The target was an anti-sigma factor from Lolliginicoccus, or possibly one domain of it: MIARNTSSAQRGISVDISIRADIHYLPVFREVVKSVAQASGFDADGIDDVQLAVDEVAATLIEITADGSEVSCSLEDNGGELCVTMTSECAAAPLPRSNSFRWHVVRTLADDLDWHQDAVSEKHSLRNEKCPTTTVQIVKRKALPTCE

The starting design was a minibinder of 70 residues: PSRFAEYVDQEEIRQIRKIVRRAPRYFSPRNIRIILRILEIFYEETGDPEIRRELKPIIEELERALRNLQ

The site was mostly helical. The target offered a largely nonpolar surface made of L52, F101, H104, V105, T108 and L109, an acidic stretch including D45, D48, D49, D55 and E56, and a loop carrying R97, N99 and S100. The binder met these with two helices and their neighboring loops.

Nothing here was measured: the structures were predicted, and each effect came from comparing computed interfaces. Every step changed binder residues in the running best, which at first was the starting design.

## Step 1: Y7, L39 and F42

Y7W, L39Q and F42M were predicted to weaken binding greatly. W7 still hydrogen-bonded to target N99 but lost the tyrosine's contacts with target S100. In helix 2, L39 and F42 had both rested against target F101; now a polar glutamine sat there, and M42 hardly reached it. Poorer nonpolar cover for that ring may have contributed.

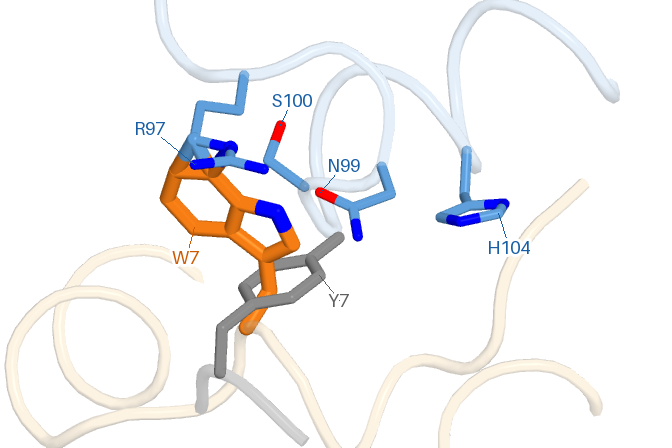
Y7W beside target R97, N99, S100 and H104, with the old side chain gray, the new one orange and target residues blue. These views use one predicted model apiece and draw its polar contacts as dashes; the discussion ignores those that don't recur across predictions.

## Step 2: I16 and Y26

The calculation strongly disfavored I16A with Y26H, both in helix 1. A16 still met target F101, though with much less side chain to bury. Y26 had leaned on target R30, whereas histidine only grazed target R30 and D48. A new salt bridge from binder E12 to target R97 apparently could not offset the thinner packing.

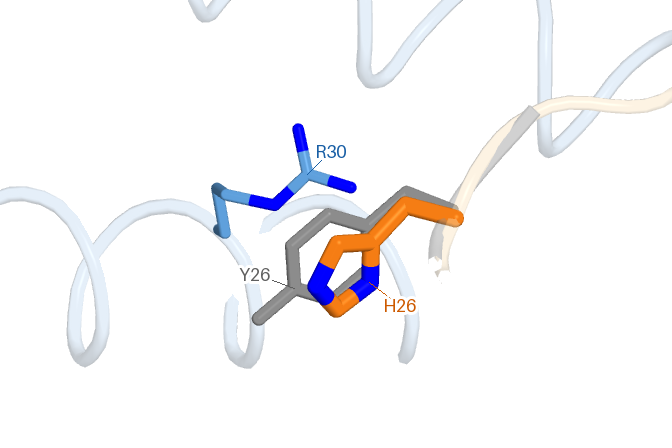
Y26H near target R30, with the old binder laid onto the new pose.

## Step 3: F4, R22 and I38

Together, F4L, R22E and I38Y were predicted to weaken binding sharply. L4 stayed against target H104, and Y38 traded contact with target V105 for a hydrogen bond to target T108. Reversing the charge of R22 in helix 1 removed its salt bridges to target D55 and E56. An acid facing acids was a plausible cause, though it was not tested alone.

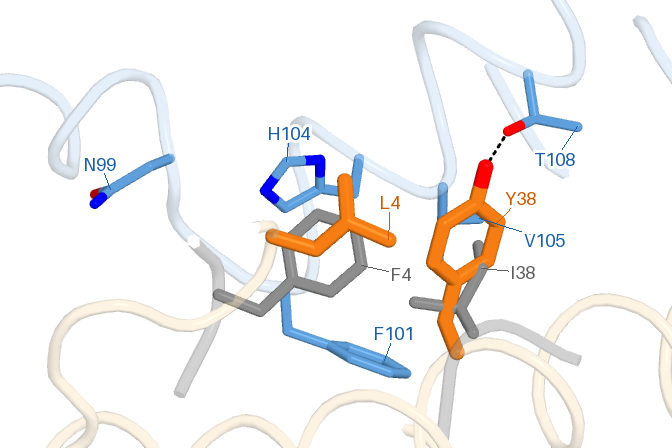
I38Y and F4L among target N99, F101, H104, V105 and T108.

## Step 4: R22 and N31

R22Y with N31W was heavily disfavored by the calculation. Tyrosine found no lasting contact to replace the arginine's salt bridges. W31, early in helix 2, kept target L52 but lost the asparagine's hydrogen bond to the backbone of target D48. Binder F27 and S28 also lost contacts, suggesting that the bulky rings disturbed the loop between the helices.

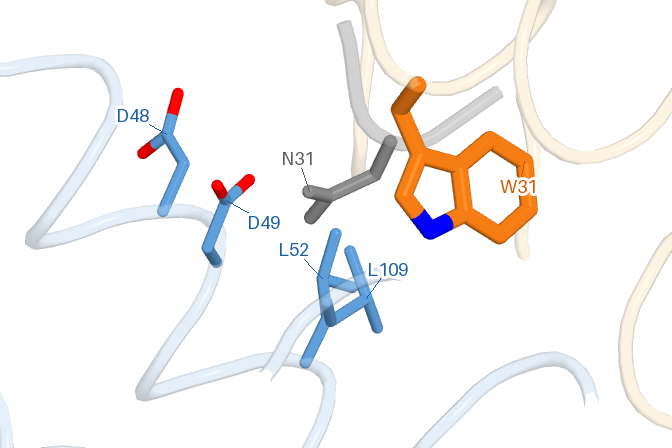
N31W beside target D48, D49, L52 and L109.

## Step 5: Q15 and I16

Q15F and I16F were predicted to make binding much weaker. F15 exchanged a hydrogen bond to target R102 for packing against target A59, T60 and R102, while F16 lay against target F101 and R102. Binder I19, however, lost touch with target E56 and F101. Two adjacent rings may have crowded helix 1 out of its close fit.

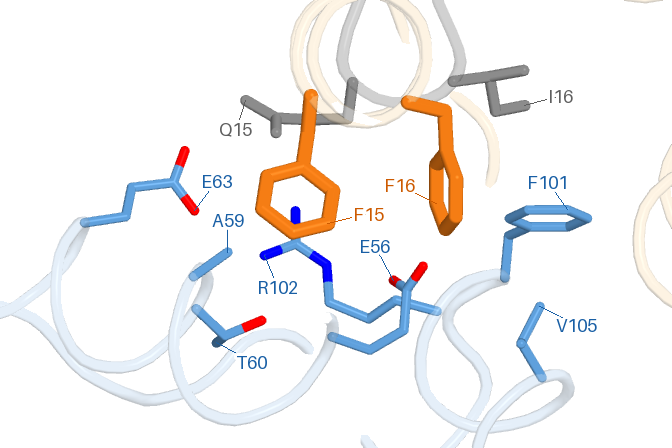
Q15F and I16F with target residues including A59, T60, F101 and R102.

## Step 6: Y7, N31 and I38

The combination of Y7V, N31E and I38W was strongly disfavored by the calculation. V7 lost the tyrosine's hydrogen bonds to the backbone of target N99 and S100. E31 brought a negative charge close to target D49, and binder S28 lost its bond to target D48. W38 kept the isoleucine's partners and added a hydrogen bond to target T108, so the visible costs lay around the other two changes.

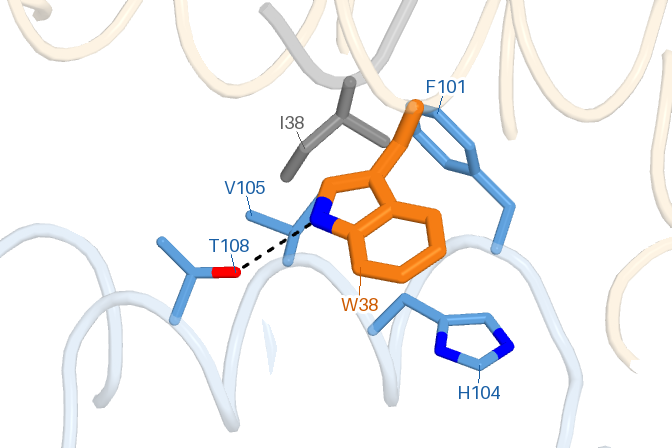
I38W beside target F101, H104, V105 and T108.

## Step 7: I19 and N31

I19S with N31Q was predicted to weaken binding. I19 had lain against target E56 and F101; serine hydrogen-bonded to the acid but left the ring. Q31 bonded to target R30 and Q51 in place of the backbone of target D48. The new polar contacts seemingly did not repay what was given up.

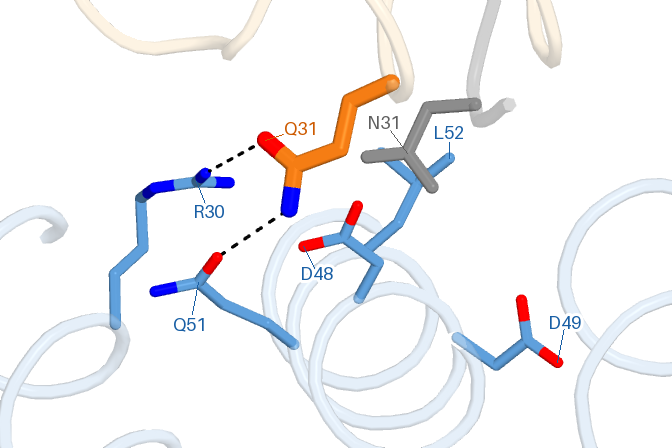
N31Q among target R30, D48, D49, Q51 and L52.

## Step 8: I19, N31 and I35

I19T, N31Q and I35V left predicted binding about the same. Threonine, with both a hydroxyl and a methyl group, bonded to target E56 while still touching target F101. Q31 reached target R30 and Q51, this time keeping the backbone bond to target D48. The shorter V35 only brushed target L52, so gains and losses may have balanced. The starting design remained the running best.

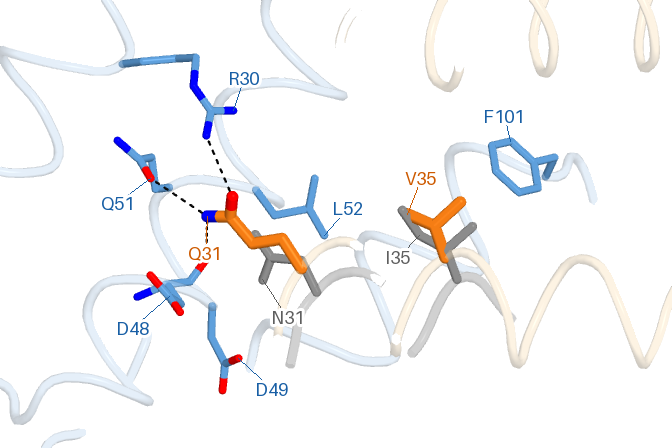
N31Q and I35V with target R30, D48, D49, Q51, L52 and F101.

## Step 9: E12 and binder R30

The calculation neither favored nor disfavored E12G with R30K, and the pair was not kept. Glycine gave up the hydrogen bond to the backbone of target F101. Binder R30 had formed salt bridges with target D45 and D49, and lysine held only the latter. New backbone hydrogen bonds from binder R3 and F4 to target N99 and H104 may have compensated.

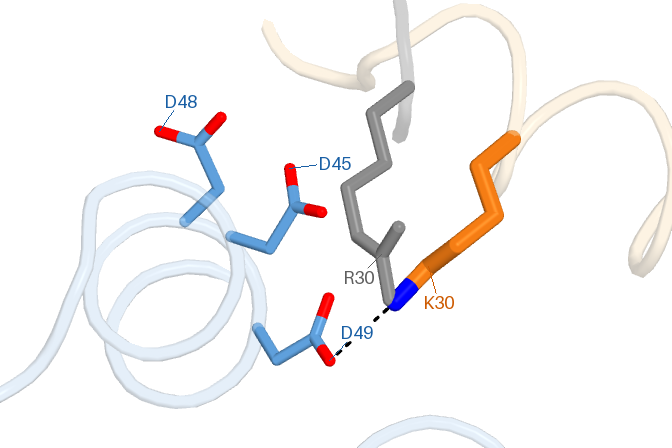
The binder's R30K beside target D45, D48 and D49.

## Step 10: K18, I38 and F42

K18Y, I38Q and F42E were predicted to weaken binding by a wide margin. K18 had only skimmed target E63, and tyrosine settled on target I23. Q38 kept the isoleucine's neighbors but offered them a polar amide, while E42 nearly lost target F101. Polar groups are costly to strip of water, which probably made them a poor match for this nonpolar patch.

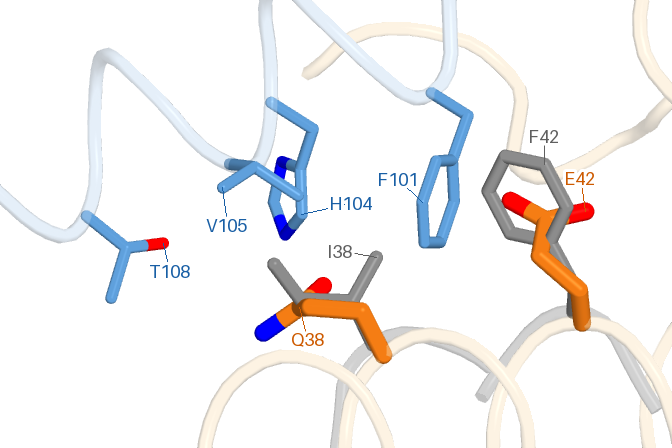
I38Q and F42E near target F101, H104, V105 and T108.

## Step 11: I16, I35 and I38

The calculation heavily disfavored I16R, I35F and I38N. The binder could not be placed reliably, so no new contacts could be read. The three isoleucines had together covered target L52, F101, H104 and V105, and introducing charge, bulk and polarity at once presumably spoiled that fit.

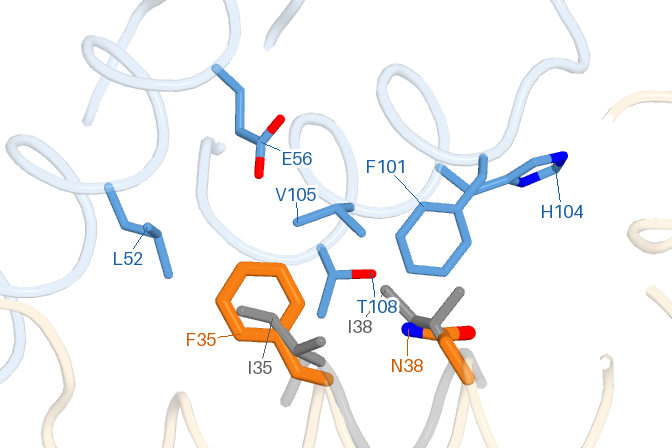
I38N and I35F with target residues including L52, F101, H104 and V105.

## Step 12: I34 and I38

I34V with I38W was predicted to strengthen binding, and this design became the running best. In helix 2, V34 preserved the contacts with target T108 and L109. W38 lay on target F101, H104 and V105 as isoleucine had, and added a hydrogen bond to target T108. A broad ring bearing an NH donor plausibly suited a nonpolar patch edged by a hydroxyl, but the gain belonged to the pair. The same tryptophan had been part of a large loss in step 6.

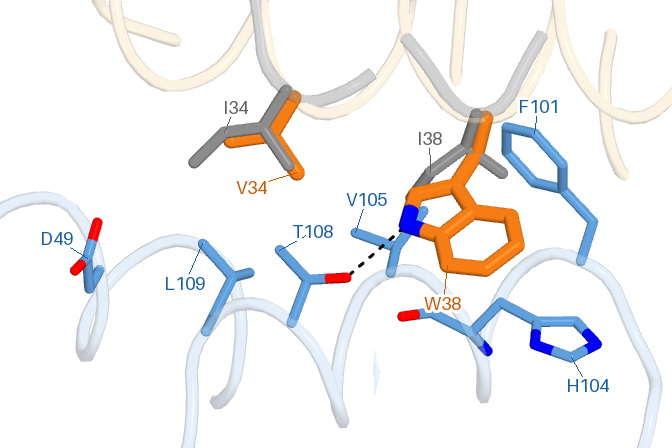
I38W and I34V among target D49, F101, H104, V105, T108 and L109.

## Step 13: E6, E12 and S28

E6I, E12D and S28T were favored by the calculation, and all three joined the running best. I6 just grazed target H104, where E6 had made no lasting contact. D12 left target S100 and F101 for a salt bridge with target R97. In the loop between the helices, T28 kept the serine's hydrogen bond to target D48 and added packing against it. Either the bridge or the added packing could have helped.

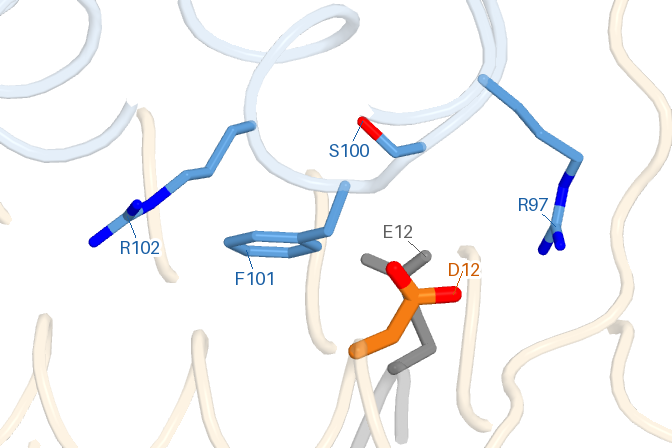
E12D near target R97, S100, F101 and R102.

## Step 14: I16 and N31

Against the new running best, I16T with N31Q was predicted to weaken binding greatly. T16 scarcely reached target F101, on which isoleucine had rested. Q31 kept the asparagine's contacts and added a bond to target Q51. Since glutamine had been tolerated in step 8, position 16 was the likelier source of the loss.

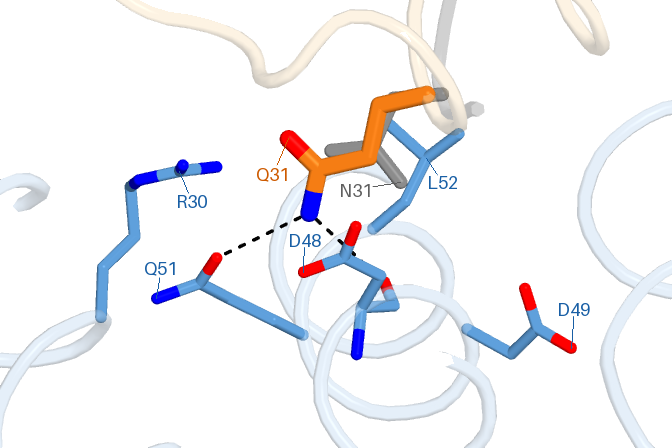
N31Q with target R30, D48, D49, Q51 and L52.

## Step 15: I16, I19 and E40

I16T, I19S and E40R were strongly disfavored by the calculation. Position 40 had no lasting target contact before or after. T16 still met target F101, but S19 only bonded to target E56, and binder I35 also lost the ring. Target F101 thus had fewer nonpolar neighbors, a likely cost.

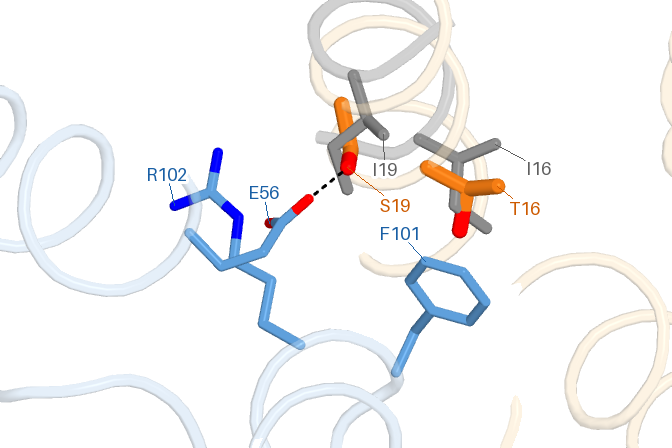
I19S and I16T beside target E56, F101 and R102.

## Step 16: I19, R22 and T28

Three tyrosines, I19Y, R22Y and T28Y, were predicted to weaken binding severely. The modelled complex was too uncertain to show why. The old residues had supplied packing against target F101, a salt bridge to target E56 and a hydrogen bond to target D48, roles that large rings may have been unable to fill.

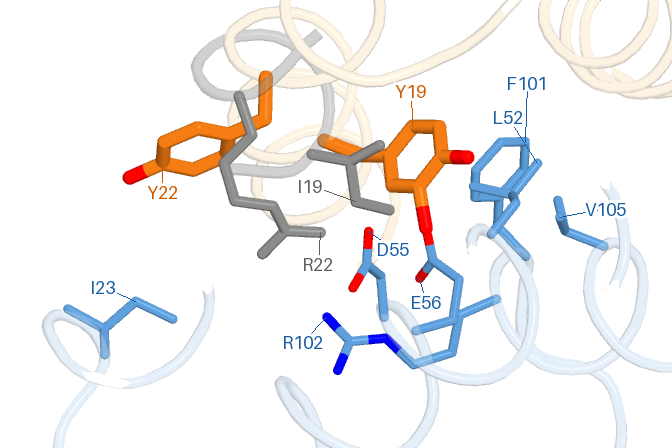
I19Y and R22Y with target residues including D55, E56, F101 and R102.

## Step 17: R22, N31 and L39

The calculation strongly disfavored R22H, N31K and L39F, and again gave no dependable arrangement of the two proteins. Histidine, shorter and mostly neutral, would be a poor substitute in the salt bridge to target E56. Lysine might miss the backbone of target D48, and phenylalanine might crowd target F101, but these remained conjectures.

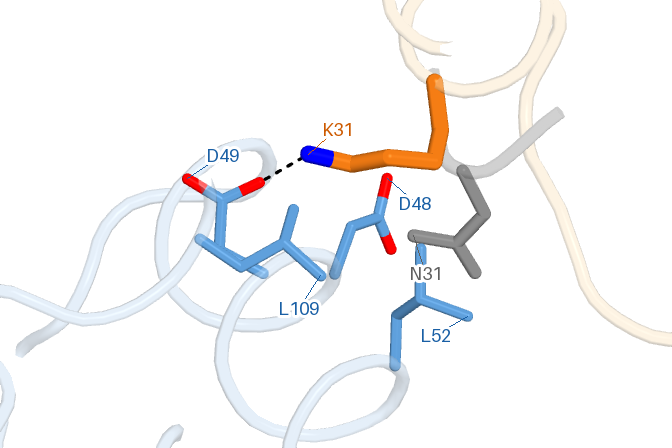
N31K near target D48, D49, L52 and L109.

## Step 18: I19, I35 and W38

Predicted binding was essentially unchanged by I19T, I35V and W38I, and the running best stood. T19 added a hydrogen bond to target E56. V35 lost target L52, which binder V34 picked up, and I38 lost the bond to target T108. In this setting, at least, tryptophan was dispensable.

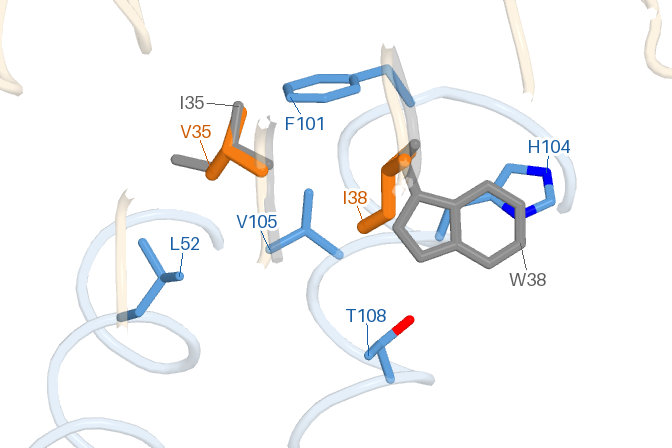
W38I and I35V among target L52, F101, H104, V105 and T108.

## Step 19: I19 and N31

I19S with N31Q was neither favored nor disfavored by the calculation, and was not carried forward. S19 again gave up target F101 and bonded to target E56. Unlike in step 7, Q31 held the backbone of target D48 while also reaching target R30 and Q51. That may explain why the same pair fared differently in a different background.

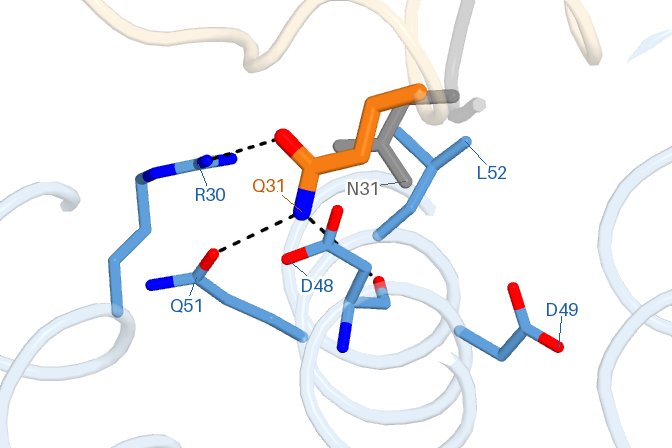
N31Q beside target R30, D48, D49, Q51 and L52.

## The resulting design

The overall best came from step 13. It carried E6I, E12D, S28T, I34V and I38W, and was predicted to bind much more strongly than the start, with a confidently modelled interface.

Its sequence was: PSRFAIYVDQEDIRQIRKIVRRAPRYFTPRNIRVILRWLEIFYEETGDPEIRRELKPIIEELERALRNLQ

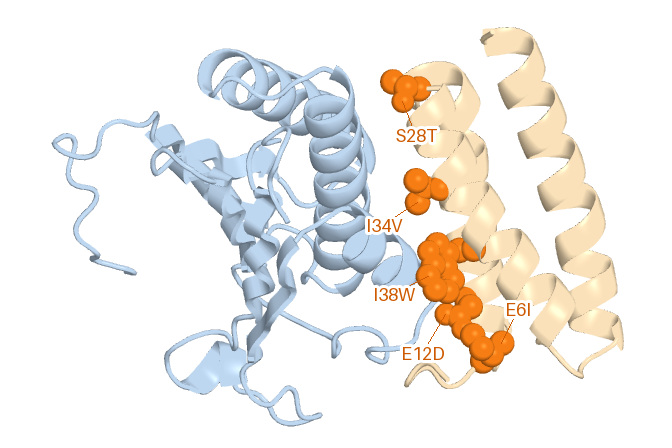
The whole final complex, with the target pale blue, the binder pale orange and side chains that differ from the start as orange spheres.

The predictions favored a nonpolar enclosure for target F101, built from binder positions 16, 19, 35, 38, 39 and 42. Isoleucine looked safest at 16, since every design that replaced it fell far behind. Position 38 accepted isoleucine or tryptophan, with tryptophan favored alongside valine at 34. Threonine at 19 and valine at 35 were tolerated together, while serine at 19 depended on its setting.

Around that core, the predictions favored partners for the target's charges: arginine at binder position 22 for target E56, arginine or lysine at 30 for target D49, and threonine at 28 with asparagine or glutamine at 31 for target D48. The best design also paired binder D12 with target R97.

They disfavored designs with polar amides or acids at binder positions 38, 39 or 42, acids at 22 or 31, or new aromatic rings at 15, 16, 19, 22, 31 or 35. Because the changes always came in groups, each of these preferences remained an inference.